Reading a nanobody interface one candidate at a time

Our starting design is a 126-residue nanobody, modelled against the exposed strands of a DRBM domain-containing protein from the powdery mildew fungus Erysiphe neolycopersici.

The target sequence is: MAGKYQVLLRILCVARGWDRPEYEIVKGNCGFYVIVVVNGYSFTGEEAYELDYAKELAAQEAYNYFK

The starting nanobody is: QVQLVESGGGLVQAGDSLRLSCAASGRTSSIKWVAWFRQAPGKEREFVAAILASSDRTYYADSVRGRFTISKDNAKNTVNLRMNSLKSEDTAIYYCAAKASTRPMKISDPSDWNYWGQGTQVTVSS

Predicted complex (target, then binder):
């Protein structure tokens, strides 16, 4: 159901004692981009046609930042 | 470019309410976030509240949670801060800030915000 980075990010948040990631879906020109908030930080993923992939891109930005 | 202009500051008594407005102009479609920060004399700017431009999702500093409300009016390109139950420690210059970049940011860190207004003074007397 959730993609690889969404799962990794949630596990990271649990391990660090942080609140769960909060995703905001934004309609772009040709698809969606997602803003995710983790530990008081905001990350913006690249636009993608499919929402599930757009969420994954945002989660990847956050995960790679904190890992 | 984005320009931000705060209004609504003034002198009030402890326990009073006050409403601040931040009017945005210029390339406002690029704005991702809007926030209020404040700076008391001799202190660093501190985060008060933030709102996403694309939704009603809001974030608050613990010191103001439950007393202050950030909201937006997309038709007027304004962001408002309603401040209830004001205390003397709320005395500060209140700044509106906006984020237009997609770079990662710490919401509470003033250095991560792209645009700033000139500030409006709020003074709370006992």
């Amino acid at each position: 159901m959730a993609g690889k980075y969404q799962v990794l990010l949630r596990i990271l948040c649990v391990a660090r004692g942080w609140d769960r990631p909060e995703y905001e879906i934004v309609k772009g020109n040709c698809g969606f981009y997602v803003i995710v908030v983790v530990n008081g930080y905001s990350f913006t993923g690249e636009e993608a046609y499919e929402l599930d992939y757009a969420k994954e891109l945002a989660a990847q930005e956050a995960y790679n930042y904190f890992k | 470019q984005v320009q931000l202009v705060e209004s609504g500051g003034g002198l009030v008594q402890a326990g009073d309410s006050l409403r601040l407005s931040c009017a945005a102009s210029g390339r406002t479609s690029s704005i991702k976030w809007v926030a209020w920060f404040r700076q008391a004399p001799g202190k660093e700017r501190e985060f008060v509240a933030a709102i996403l431009a694309s939704s009603d999702r809001t974030y608050y500093a613990d010191s103001v949670r439950g007393r202050f409300t950030i909201s937006k009016d997309n038709a007027k390109n304004t962001v408002n801060l309603r401040m209830n139950s004001l205390k003397s420690e709320d005395t500060a210059i209140y700044y509106c800030a906006a984020k237009a970049s997609t770079r990662p940011m710490k919401i509470s860190d003033p250095s991560d915000w792209n645009y700033w207004g000139q500030g409006t003074q709020v003074t709370v007397s006992s």

Residues are numbered sequentially along each chain, not by an antibody scheme. In the binder's CDR1, K32 hydrogen-bonds to target Y33, while W33 lies against target V37 and S42 and hydrogen-bonds to the serine. CDR2 faces the target's acidic E22 and E24 and its hydrophobic V26, I35 and V37. CDR3 runs along target G40 to T44, with backbone hydrogen bonds from binder M105 to target S42 and from binder I107 to target G40.

Nothing here is measured in a lab: every structure and every outcome is a computer prediction. Each candidate is built on the best design so far, which we call the reference, and is compared with it.

Does S54V together with K106S reduce the binder's affinity for the target? Yes, predicted affinity falls sharply. In the reference, S54 of CDR2 rests on target V26, and K106 of CDR3 lies against target Y41. The candidate finds no reliable placement, so we have no new contacts to read. Serine lacks the long carbon chain that lysine can lay along a ring, which may matter, but we cannot separate the two changes.

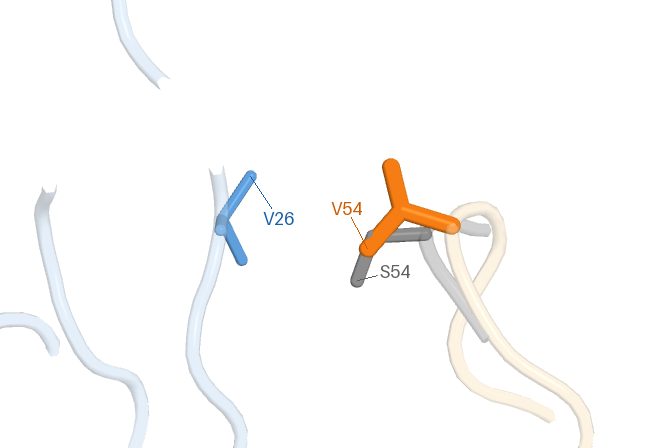
S54V near target V26, with the candidate overlaid on the reference pose; in close-ups the old side chain is gray, the new one orange and target residues blue. Only one of the repeated predictions is pictured each time, with dashes for its possible hydrogen bonds; some don't hold up in repeat predictions, and the text doesn't count them.

Does Y59M with P104I strengthen or weaken the complex? It weakens it greatly in the prediction, leaving no dependable pose. Y59 in CDR2 hydrogen-bonds to target E22 and covers V37, while P104 in CDR3 nestles against target F43 and Y65. Methionine has no hydroxyl to offer the glutamate, and isoleucine gives up proline's hold on the backbone. Either could be costly.

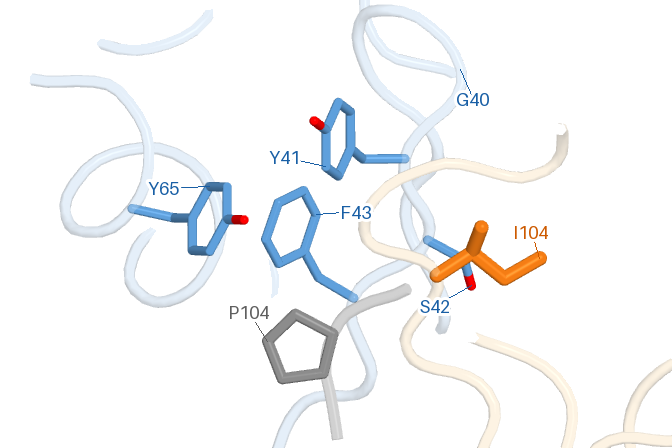
P104I, overlaid on the reference pose, beside target G40 to F43 and Y65.

So if I introduce L52Q, does binding go down? Yes, predicted binding drops steeply, and here a single change is responsible. L52 in CDR2 sits against target E24 and I35; with glutamine, the model cannot place the binder with confidence. A polar amide is probably a poor cover for isoleucine's hydrocarbon surface, even with a glutamate nearby.

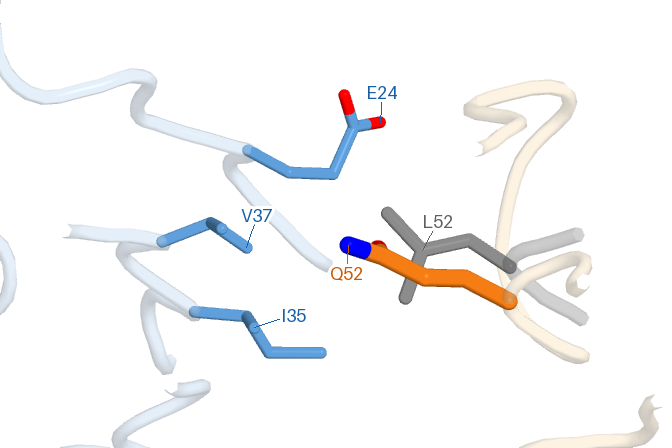
L52Q with target E24, I35 and V37.

Does the S111N candidate show enhanced affinity over the reference? Yes, its computed affinity is enhanced. Neither serine nor asparagine at this CDR3 position keeps a steady contact with the target, and binder M105 actually loses its packing on target S42. The contacts do not explain the gain. S111N is carried forward as part of the new reference.

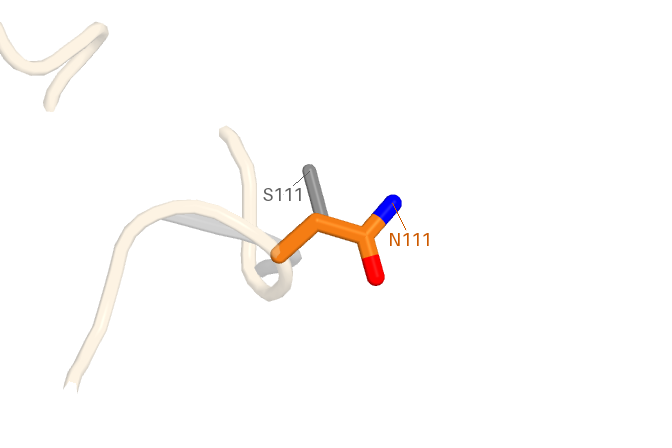
S111N, with no target residue close enough to draw.

Is T102S a gain-of-affinity substitution? No, predicted affinity is essentially unchanged. This CDR3 residue leans on target T44 as either threonine or serine, so the extra methyl group appears dispensable. The reference stays as it is.

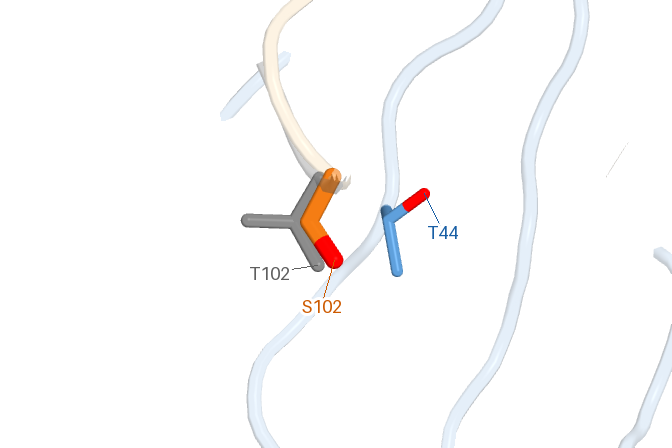
T102S beside target T44.

Should we consider T102S combined with N114D a downgrade from the reference? No, it is a large predicted upgrade. S102 still leans on target T44, and position 114 in CDR3 makes no lasting target contact before or after. Since T102S alone made little difference, the comparison points to N114D, by itself or in concert with the serine. The new charge might help shape the loop, but the contacts offer no explanation. Both changes enter the reference.

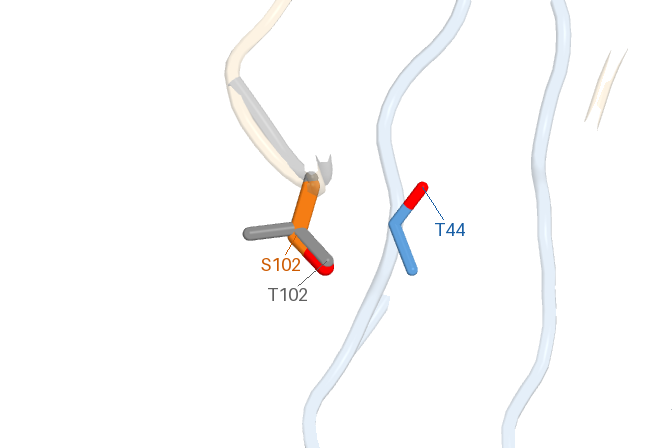
T102S, in the candidate that also carries N114D, beside target T44.

Does W33I with Y59I reduce the binder's affinity? Yes, it seems to decrease severely, and no trustworthy pose is computed. Both aromatic residues of the binder had covered target V37, with W33 also hydrogen-bonding to target S42 and Y59 to target E22. Isoleucine remains hydrophobic, but it is smaller and its side chain donates no hydrogen bond. Greasiness alone is apparently insufficient at one or both positions.

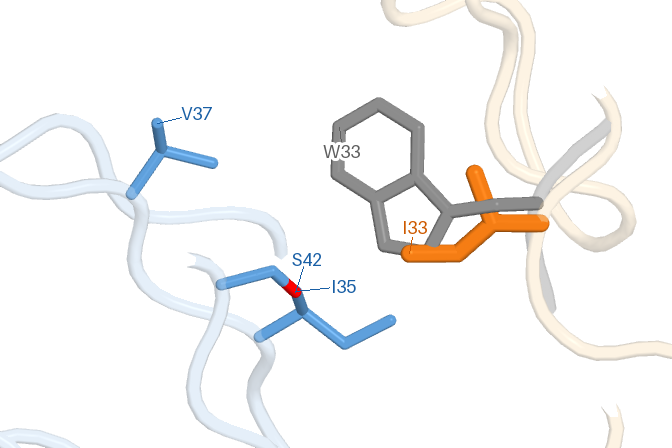
W33I with target I35, V37 and S42.

Does S55G with P104E strengthen or weaken the complex? The modelled complex is much weaker. S55 in CDR2 hydrogen-bonds to and rests on target E24, which glycine only grazes. E104 still lies against target F43 and Y65, but brings a charge to the aromatic surface that proline had covered.

Elsewhere, binder K32 trades packing on target Y33 for a hydrogen bond, binder S102 trades packing on target T44 for a bond through its own backbone, and binder R103 forms a backbone bond with that same threonine. New hydrogen bonds, then, need not mean a better design. The lost hydroxyl and the added charge are both plausible causes.

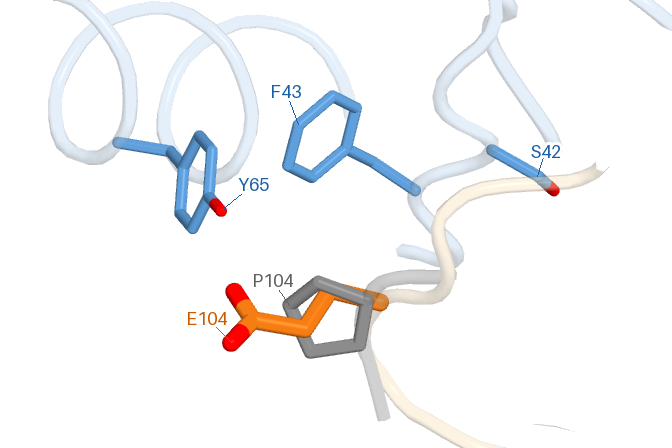
P104E with target S42, F43 and Y65.

If I introduce R57T, does binding go down? Yes, it is predicted to drop. R57 in CDR2 forms salt bridges with target E22 and E24, whereas the short, neutral threonine hardly reaches E24. Because this change stands alone, we have good reason to infer that the acidic patch favors a long, positively charged partner.

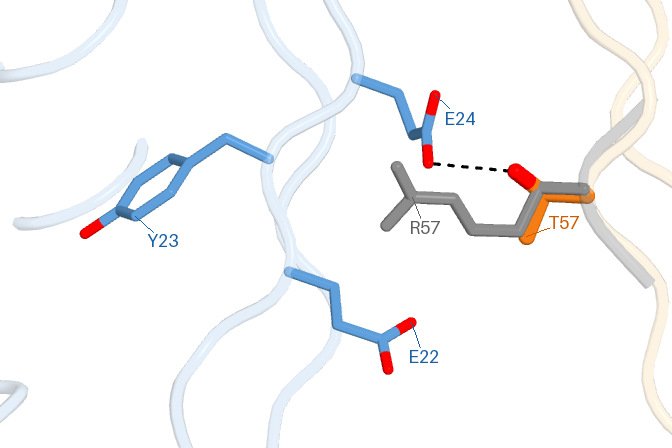
R57T facing target E22, Y23 and E24.

Does the candidate with K32N and R57L show enhanced affinity? No, its predicted affinity is diminished. Binder K32, which by now lies against target Y33 and T44, becomes an asparagine resting on target I35. L57 touches target E24 but cannot form salt bridges, and binder S55 stops packing on that glutamate. The result again fits a need for positive charge at 57, although K32N may share the blame.

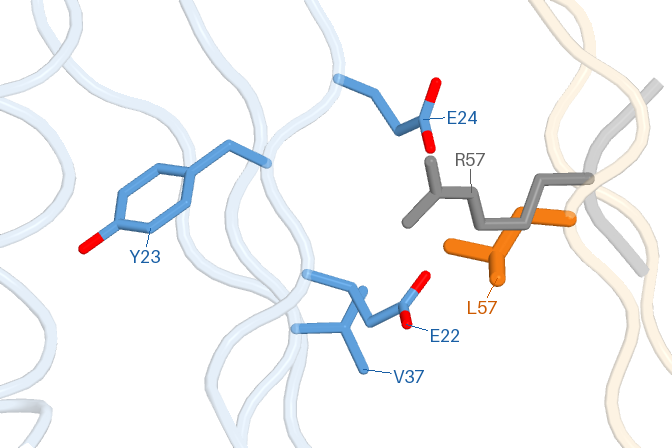
R57L with target E22, Y23, E24 and V37.

Is S54Y with K106S a gain-of-affinity pairing? No, it greatly reduces predicted affinity, and the binder has no convincing pose. The residues replaced are again those on target V26 and Y41. K106S has now accompanied two heavy losses with different partners at 54. That casts suspicion on removing the lysine, though we have not seen that change alone.

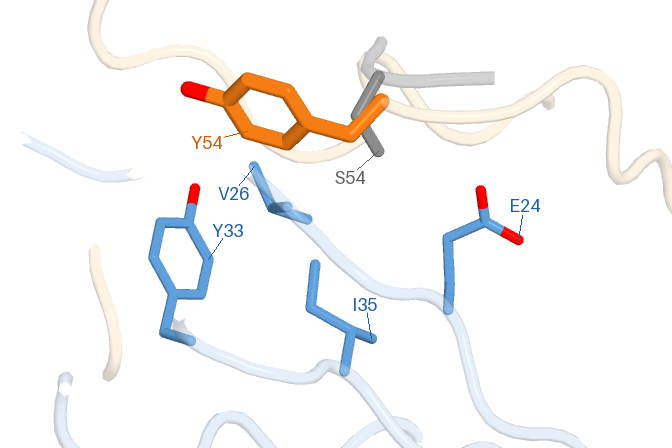
S54Y, overlaid on the reference pose, near target E24, V26, Y33 and I35.

We would like to know whether Y59F with P104D counts as a downgrade. Yes, a large one by prediction. F59 keeps its ring on target V37 but loses the hydrogen bond to E22. D104 touches target F43 and bonds to the backbone of T44, yet it leaves Y65 and sits close to target E61, where like charges should repel.

The disturbance spreads: binder K32 comes off target Y33, binder W33 loses its bond to target S42, and binder L52 comes off target I35. Repulsion cannot account for every loss involving position 104, since neutral isoleucine figured in one too. Proline's compact, rigid shape may be what suits this spot, but each replacement came with a second change.

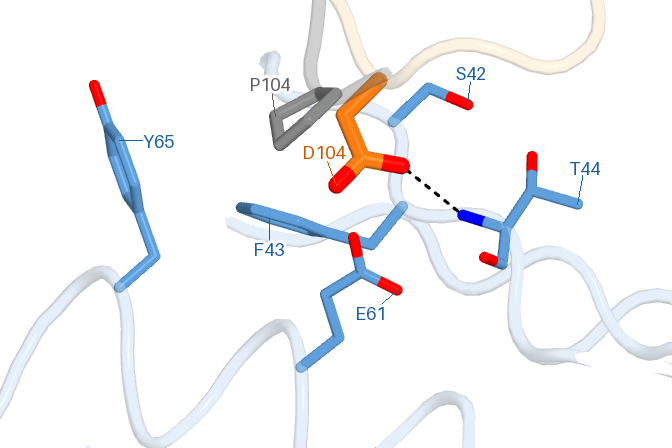
P104D with target S42, F43, T44, E61 and Y65.

Does S29D with S54F reduce the binder's affinity? No, predicted affinity seems steady. Position 29 in CDR1 has no persistent target contact either way, and F54 rests on target V26 as the serine did. So position 54 can accept a large ring, which makes K106S the likelier culprit in the earlier pairings. Neither change is kept.

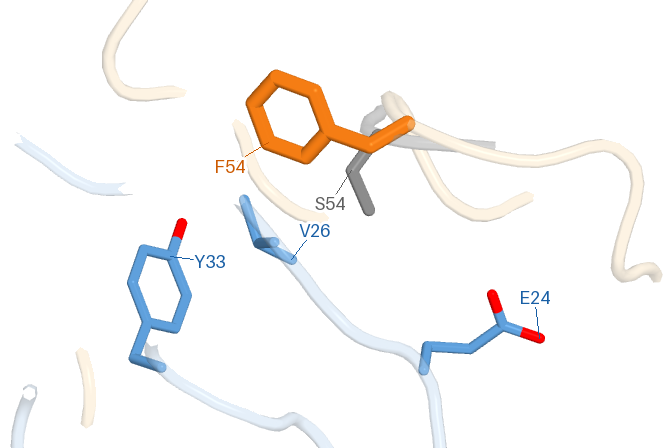
S54F with target E24, V26 and Y33.

Does R103E strengthen or weaken the complex? In the model it does neither. Arginine and glutamate at this CDR3 position both just brush target S42. Compare this with R57: reversing a charge at the fringe seems to matter less than removing one engaged in salt bridges. The reference keeps its arginine.

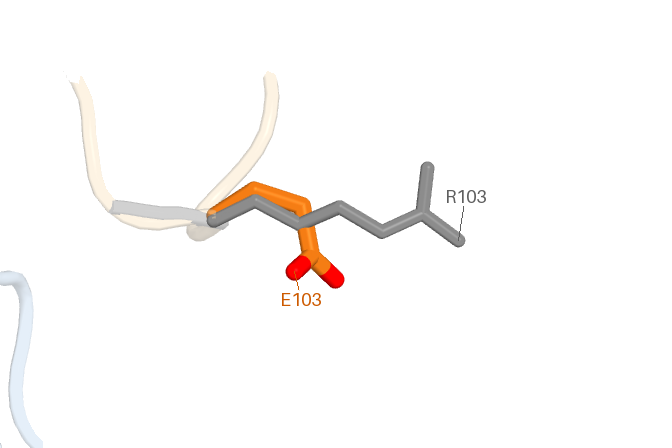
R103E, with no target residue close enough to draw.

If I introduce S55K and M105Y, does binding go down? Yes, predicted binding falls a long way, with no credible pose. Binder S55 had hydrogen-bonded to target E24, and binder M105 had paired its backbone with target S42. Lysine beside a glutamate sounds attractive, but it may not fit where a small hydroxyl does. Tyrosine can make the same backbone bond in principle, yet its bulk could disturb the pairing. We cannot tell which matters more.

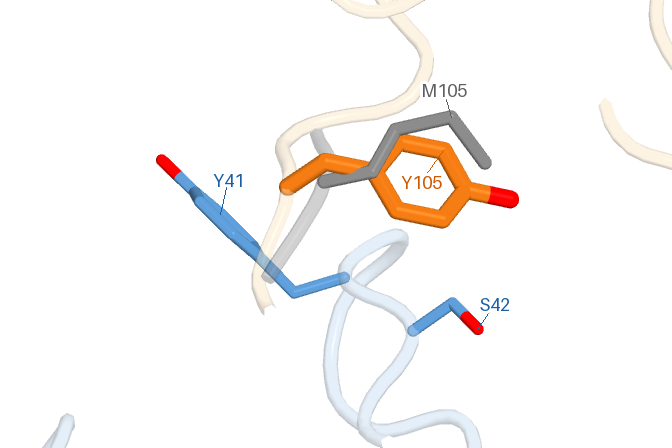
M105Y beside target Y41 and S42.

Does the candidate with Y59W and K106A show enhanced affinity? No, its computed affinity is greatly diminished, and its placement is uncertain. Tryptophan is bulkier than the tyrosine that spanned target E22 and V37, and lacks its hydroxyl. Alanine removes most of the side chain that lay on target Y41. Both ideas fit the earlier losses at these positions, but neither is isolated here.

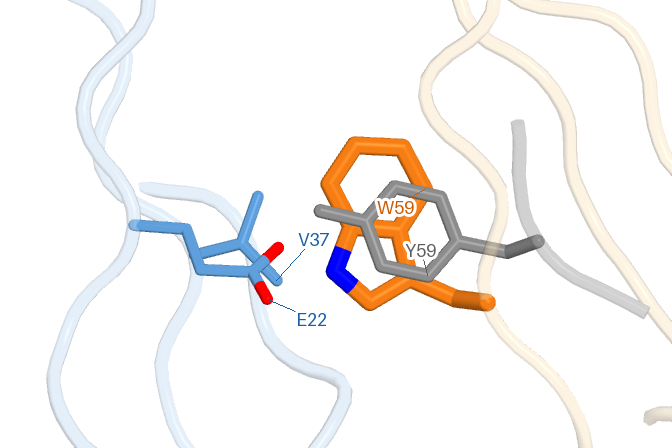
Y59W with target E22 and V37.

Is T58A with K99F a gain-of-affinity pairing? Yes, predicted affinity improves. Neither position 58 in CDR2 nor position 99 in CDR3 holds a steady target contact, before or after. Binder Y59, however, now packs against target E22 as well as hydrogen-bonding to it. The changes may help settle the loops, though neither can be credited separately. Both are kept.

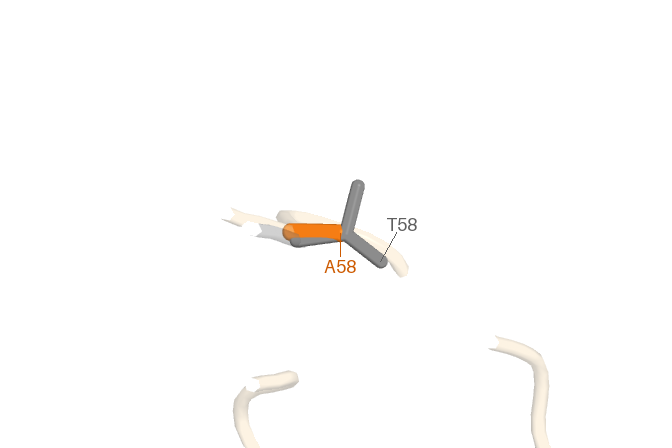
T58A, with no target residue close enough to draw.

This candidate is the best overall. It carries T58A, K99F, T102S, S111N and N114D, has a confidently modelled interface, and is predicted to bind far better than the starting design.

Its sequence is: QVQLVESGGGLVQAGDSLRLSCAASGRTSSIKWVAWFRQAPGKEREFVAAILASSDRAYYADSVRGRFTISKDNAKNTVNLRMNSLKSEDTAIYYCAAFASSRPMKISDPNDWDYWGQGTQVTVSS

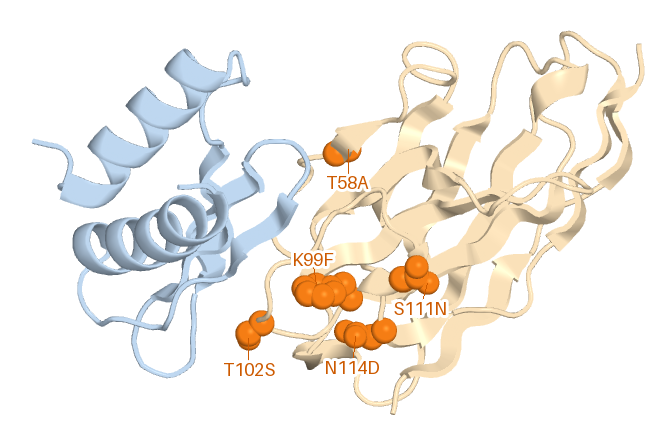
The whole final complex, with the target pale blue, the binder pale orange and side chains that differ from the start shown as orange spheres.

What, then, does this target want from a binder? The predictions favor a hydrophobic residue at binder position 52 against target I35, and a long positive side chain at 57 between target E22 and E24. Single changes support both.

With less certainty, because the changes came in pairs, they favor binder W33 and Y59 over target V37, each pairing a ring with a hydrogen-bond donor, and a small hydroxyl at 55 for target E24. They also favor proline at 104 against target F43 and Y65, and lysine at 106 along target Y41. The best design retains the backbone bonds from binder M105 and I107 to target S42 and G40, with binder K32 resting on target Y33, I35 and T44.

The predictions argue against a polar residue at 52, a neutral one at 57 and, more tentatively, an acid at 104 or a short side chain at 106. Binder positions 29, 54, 102 and 103 tolerate some variation. Every predicted gain involves a position with no steady target contact, so the favored approach is to preserve the central contacts and explore the loop residues around them.